Mutating a minibinder against a zeta toxin domain-containing protein

The target is a zeta toxin domain-containing protein from Gammaproteobacteria.

Target sequence: MNNPILTIIAGVNGSGKTTFALDYFKDSQTTFINADLIATGFSPNNPDLSQFRAGKLMLIEIEKCIKNRKNFAIETTLASKNYIKLINRLKQNNWRVQMLYLYLPNVNLSIDRVAERVKNGGHNIRLEDIKRRYNRSIENLINDYFLVTDSIICIGNENHSELIFNKNKDNLTVYNQSIMDEILRVKNVKR

Starting binder: MSLREEVEDLLDEYLSEKGIYYGGNINAILDMVVDYVKRHGDKYTREEVRRLVEEAVKERFGV

Predicted complex (target, then binder):
């Protein structure tokens, strides 16, 4: 019996999540559900309404996949704990939950890549939000999502993919200890 | 904790309670909610900010 799979593509703004996911799932039977892509299909006259409508449609599509036990994928900065309930619900219903975390080695890369996206017509993000979310994403990965996600592959990618660690249930393999030590430093940070 | 940081935390909590999931960022929604809280807030206790966050989302989006 095949358990359906949720795949979470995670990483801060500027980590390349959407580009990675679009390429990764382009020939797949997995439904990639992305609120930002849904929002581009609405009128640009009211961006906050477009984002809210997209979020509601994303919810509807997720629930369809759950009902039909169809593999799906989402992307997230992981700067919020909002998917913990979904993950636990799915695991209680015989889903496998796997994550690909695109690690960005410093916040300045996130800042620079968001700025470039804004120049190309993308949505602006305040500097304070970028910095806060950068730290929260790594904190949440280690302190919250690590415990509930069946597998996590963490890839460092300033220019090219570099495997940092692979967690599969209770089995953890570290390929880059220096970066892993930096990531683990967040265990002592208050949430 | 800045007001904006607190509003984002409370917004995330409220949207999670409503089962609204975002794969990306919600910056436009956050900007709107922060503006609402600033315009209608008095003492900015956590309970007041929570109420205003929930009120802003309900008035704007009907949830």
């Amino acid at each position: 019996m095949n358990n359906p799979i949720l795949t979470i593509i995670a990483g801060v703004n500027g980590s390349g999540k959407t580009t990675f996911a679009l390429d990764y799932f382009k020939d797949s039977q997995t439904t990639f559900i992305n609120a930002d892509l849904i929002a581009t299909g609405f009128s640009p006259n009211n961006p906050d309404l477009s984002q809210f409508r997209a979020g509601k449609l994303m919810l509807i599509e997720i629930e369809k996949c759950i009902k039909n036990r169809k593999n799906f994928a989402i992307e997230t900065t992981l700067a919020s704990k909002n998917y913990i309930k979904l993950i636990n619900r799915l695991k209680q219903n015989n889903w496998r939950v796997q994550m690909l975390y695109l690690y960005l080695p410093n916040v300045n890369l996130s800042i620079d890549r968001v700025a470039e996206r804004v120049k190309n017509g993308g949505h602006n993000i305040r500097l304070e939000d970028i910095k806060r979310r950068y730290n929260r994403s790594i904190e949440n990965l280690i302190n919250d999502y690590f415990l509930v996600t069946d597998s996590i592959i963490c890839i460092g990618n300033e220019n090219h993919s570099e495997l940092i660690f692979n967690k599969n249930k209770d089995n953890l393999t570290v390929y880059n200890q220096s970066i892993m030590d930096e990531i683990l430093r967040v265990k002592n940070v208050k949430r | 904790m800045s007001l904006r940081e607190e509003v984002e935390d409370l917004l995330d909590e409220y949207l999670s309670e409503k089962g609204i999931y975002y794969g990306g960022n919600i910056n436009a929604i956050l900007d709107m909610v922060v503006d609402y809280v600033k315009r209608h807030g008095d003492k900015y206790t956590r309970e007041e900010v929570r109420r205003l966050v929930e009120e802003a989302v309900k008035e704007r989006f009907g949830v």

All structures and effects described here are predicted rather than measured, and real binding may differ.

1. R4V+G19A+A28R sends computed binding sharply down. In the parent, R4 on the first helix forms salt bridges with the target's E128 and D129, which valine cannot do. G19 only grazes target L59, and A28 sits lightly against target D48 and H123. The mutant has no reliable placement on the target, and the blame cannot be assigned to any one mutation.

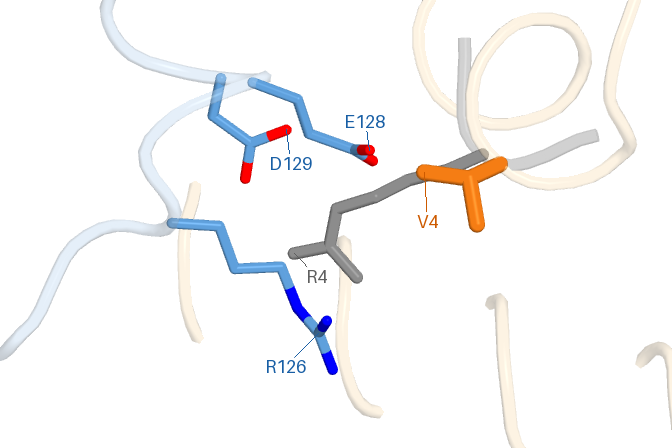
R4V overlaid on the parent's pose, with the old side chain in gray, the new one in orange, and target R126, E128 and D129 in blue. These views use one predicted model apiece and draw its polar contacts as dashes; only those that persist from model to model count as bonds in the text.

2. G41T leaves computed binding about the same. Neither residue makes a lasting target contact from this loop position. A hydrogen bond appears elsewhere, between binder N25 and target Q51, but brings no clear benefit. The starting design remains the parent.

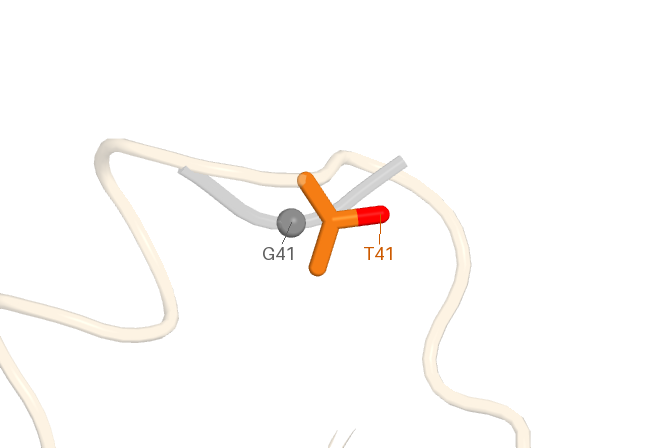
G41T, with no target residue near enough to show.

3. With I29V, the predicted effect is neutral. I29, on the second helix, rests against the target's D48, Q51 and F52, while the shorter valine keeps only F52. Hydrophobic contact with that ring may be enough here. The parent keeps its isoleucine.

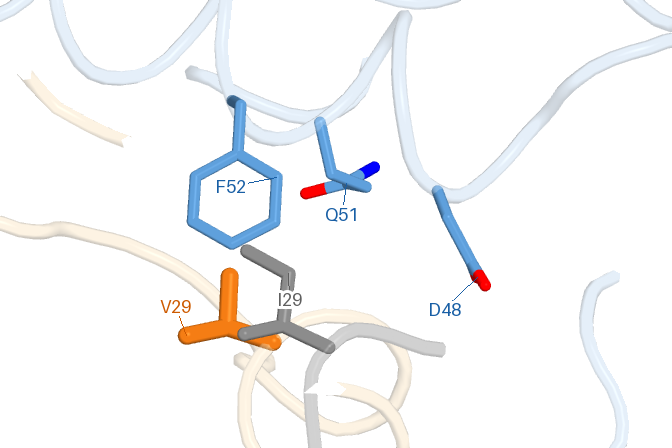
I29V beside target D48, Q51 and F52.

4. R4G is expected to be a weaker binder, and its position on the target becomes uncertain. Glycine removes the side chain that pairs with target E128 and D129 and lies against R126. It is also a poor helix former, so both lost contacts and a looser first helix could contribute.

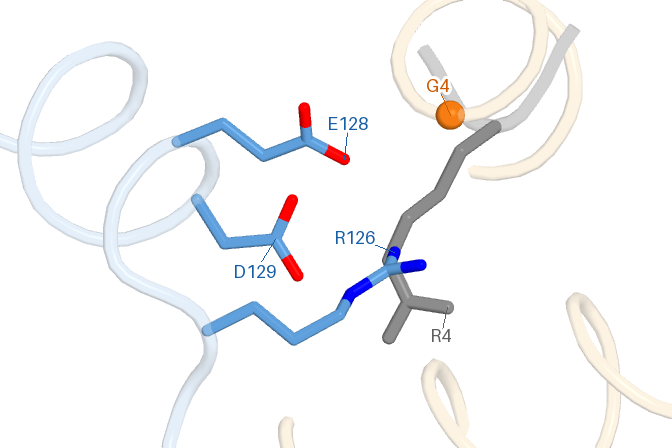
R4G beside target R126, E128 and D129.

5. R4K+G23R+A28L is a far poorer predicted binder. Lysine retains the positive charge of R4, though with different hydrogen-bonding geometry. The other mutations add bulk at G23, a loop residue with a backbone hydrogen bond to target Y83, and at A28, near target D48 and H123. Without a dependable model of this complex, the cause stays open.

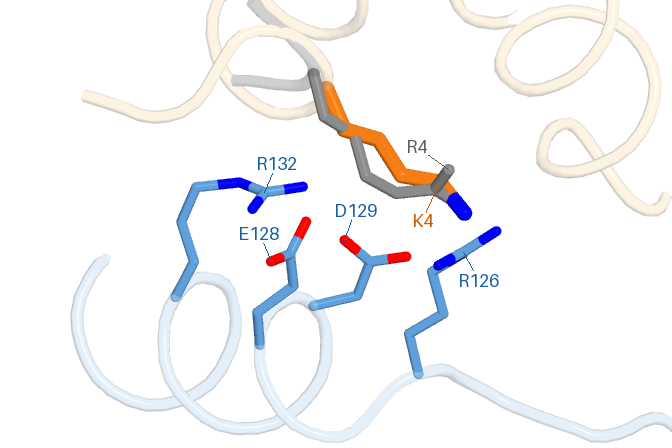
R4K overlaid on the parent's pose, with target R126, E128, D129 and R132.

6. Y21L makes little difference to computed binding. The loop tyrosine lies on a hydrophobic patch formed by target L59, I62, Y83 and L86. Leucine keeps L59 and Y83, and neighboring binder I20 gains a backbone hydrogen bond to target N82. A sizable nonpolar side chain seems able to stand in for the ring, but the mutation is not kept.

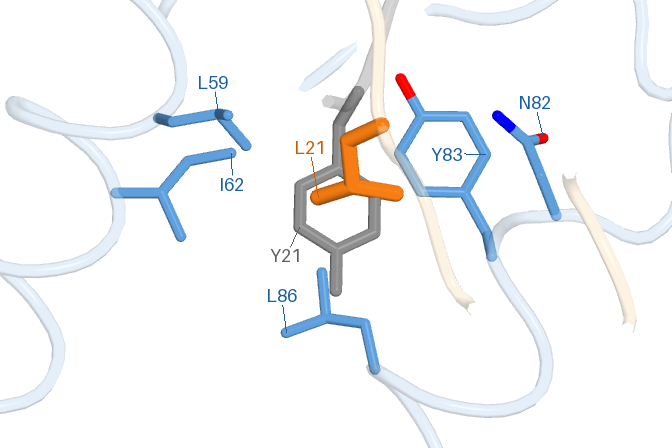
Y21L among target L59, I62, N82, Y83 and L86.

7. For D31W, the predicted effect is strongly negative. D31, on the second helix, forms a salt bridge with target R126. Tryptophan replaces that charge with a large ring, and the mutant finds no well-defined binding position. The lost charge pair, the added bulk or both may be responsible.

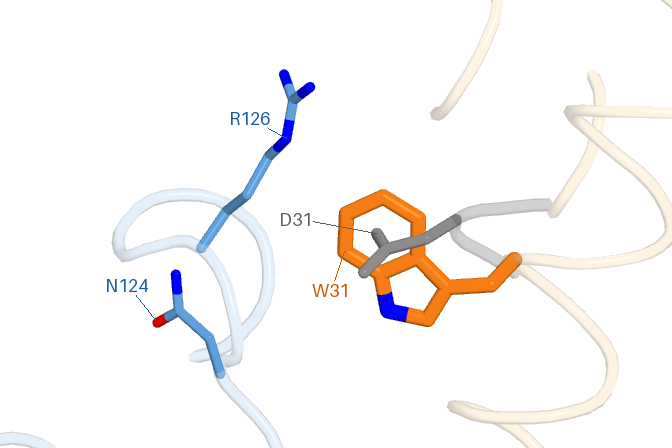
D31W beside target N124 and R126.

8. G23W is expected to bind about as well as the parent. The backbone hydrogen bond from G23 to target Y83 gives way to tryptophan packing against target S80, and the binder shifts. Its I20 and Y21 gain backbone hydrogen bonds to target N82 and Y83, while its I29 leaves target F52 and its R4 loses the salt bridge to target E128. The gains and losses appear to cancel, and the parent is unchanged.

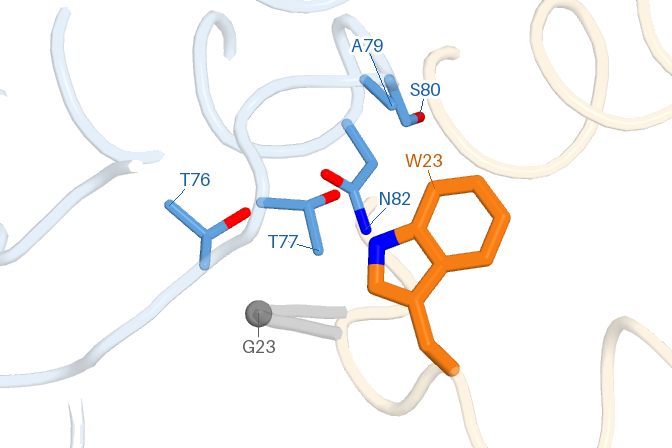
G23W with the parent overlaid on the mutant's pose, near target T76, T77, A79, S80 and N82.

9. With N27D+R39K+G41T, computed binding goes up. N27, on the second helix, touches target I125 and hydrogen-bonds to R133. Aspartate makes a salt bridge with R133 instead and adds a hydrogen bond to target H123, despite lying near the like charge of target D129. Binder D27 and A28 also gain backbone hydrogen bonds to target Q51. Positions 39 and 41 make no stable target contact, and G41T alone is neutral, so N27D is a plausible explanation, but no mutant isolates it. All three mutations carry forward in the new parent.

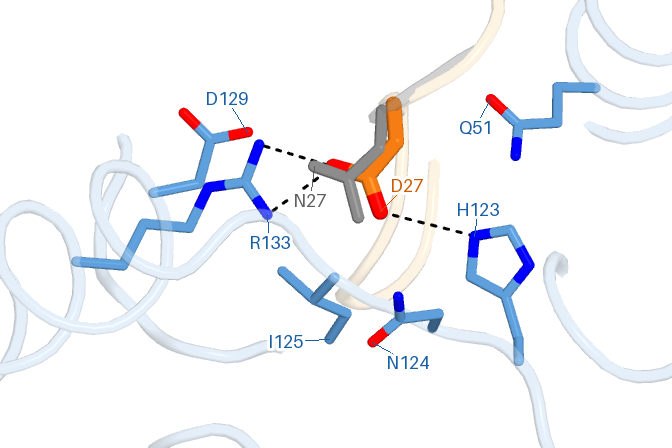
N27D among target Q51, H123, N124, I125, D129 and R133.

10. N25D is a poorer predicted binder than this new parent. In the loop, N25 rests against target H123, whereas aspartate only skims H123 and D36. Backbone hydrogen bonds from binder Y22 to target Y83 and from binder D27 to target Q51 disappear. A negative charge may be unwelcome so near the target's D36.

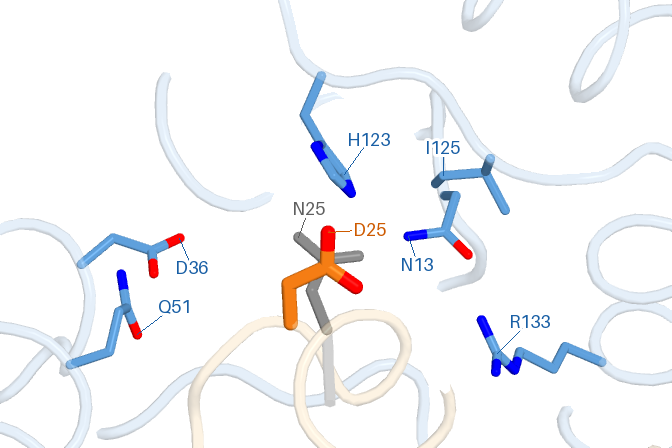
N25D among target N13, D36, Q51, H123, I125 and R133.

11. Y21T brings computed binding down. In this parent, tyrosine covers target M58, L59, I62, Y83 and L86, while threonine reaches only I62 and Y83. Binder D27 also loses its backbone hydrogen bond to target Q51. Since leucine is tolerated in the earlier parent, threonine is probably too small or too polar for the patch.

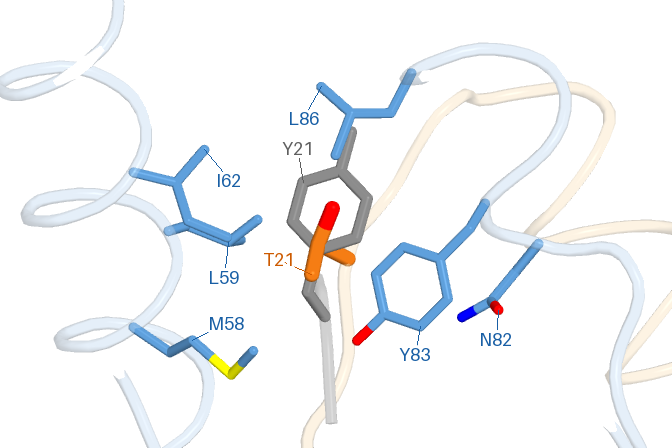
Y21T among target M58, L59, I62, N82, Y83 and L86.

12. R4E+D9S+Y22A is expected to be a much weaker binder. R4E reverses a charge facing target E128 and D129, and D9S removes an acid that pairs with target R136. Y22A trims a loop residue that has a backbone hydrogen bond to target Y83. Disrupted charge pairing is a reasonable guess, but the mutant cannot be placed with confidence and the three effects cannot be separated.

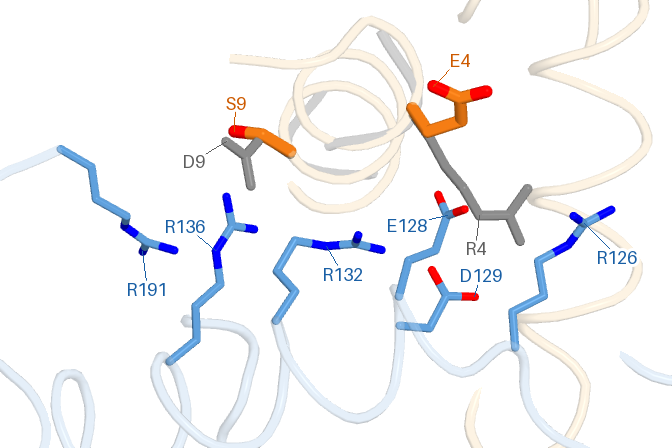
R4E and D9S overlaid on the parent's pose, with target R126, E128, D129, R132, R136 and R191.

13. E6L has a positive predicted effect. Neither glutamate nor leucine makes a steady contact with the target from this spot on the first helix, so the contacts do not explain the gain. Leucine might stabilize the binder's own fold or ease repulsion along a very acidic helix. This mutant becomes the parent.

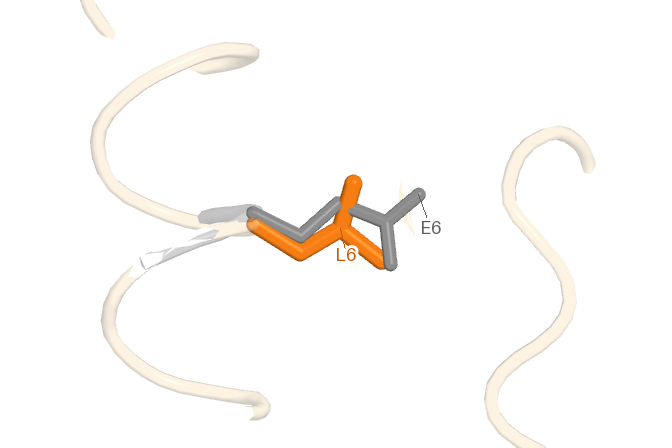
E6L, with no target residue near enough to show.

14. With N25S, computed binding goes down. In the current parent, N25 has a backbone hydrogen bond to target D36, but serine only brushes D36, Q51 and H123. Binder I29 also loses its backbone hydrogen bond to target Q51. Serine is uncharged, so repulsion cannot explain both results at position 25. Asparagine's amide may help seat the loop and the helix that follows.

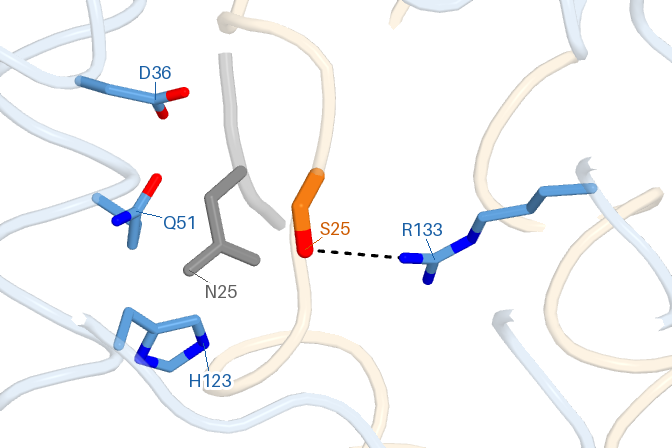
N25S beside target D36, Q51, H123 and R133.

15. S2K is a poorer predicted binder. S2, near the binder's N-terminus, makes only glancing contact with target E128. Lysine could in principle pair with that acid, yet it forms no lasting contact. Elsewhere, binder R4 gains a salt bridge to E128 and binder Y21 gains packing, while binder N25 and I29 lose their backbone hydrogen bonds to target D36 and Q51. Those losses may matter, though the local contacts do not explain them.

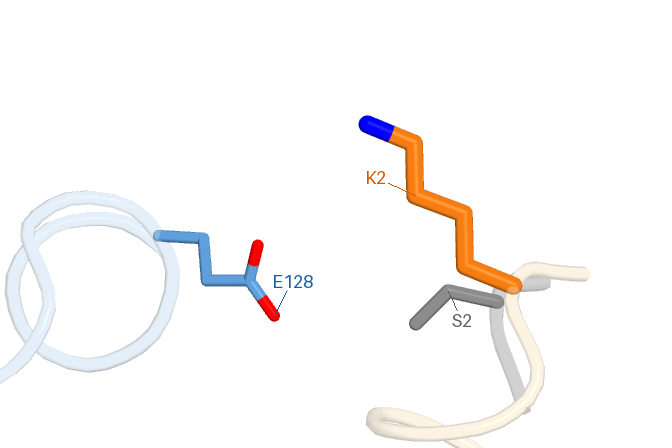
S2K beside target E128.

The best design is mutant 13, which carries E6L+N27D+R39K+G41T and is expected to be a far stronger binder than the starting design. Its interface is predicted with confidence.

Final binder: MSLRELVEDLLDEYLSEKGIYYGGNIDAILDMVVDYVKKHTDKYTREEVRRLVEEAVKERFGV

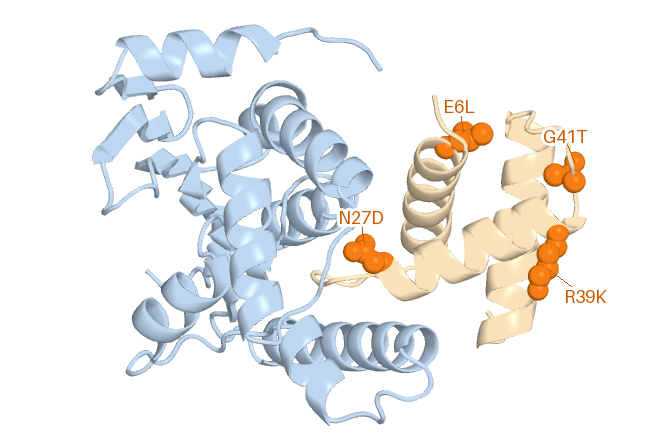
The final complex, with the target in pale blue, the binder in pale orange and the side chains that differ from the start as orange spheres.

The predictions favor a binder that complements this target's charges. Acidic side chains at binder positions 5, 8, 9, 27 and 31 meet the target's R126, R132, R133 and R136, while binder R4 and R60 pair with target D129 and D48. Hydrophobic residues at binder positions 29, 61 and 63 gather around target F52, and binder residues 27 to 29 form backbone hydrogen bonds with target Q51.

In the binder's loop, the predictions favor asparagine at 25 and a sizable hydrophobic residue at 21, although the latter's contacts vary between models and are not a steady part of the final interface. Away from the target, they prefer leucine to glutamate at 6. Changes to avoid are glycine at 4, tryptophan at 31, threonine at 21, aspartate or serine at 25, and lysine at 2. Every combination that replaces R4 also lowers computed binding sharply, so that arginine is best left in place.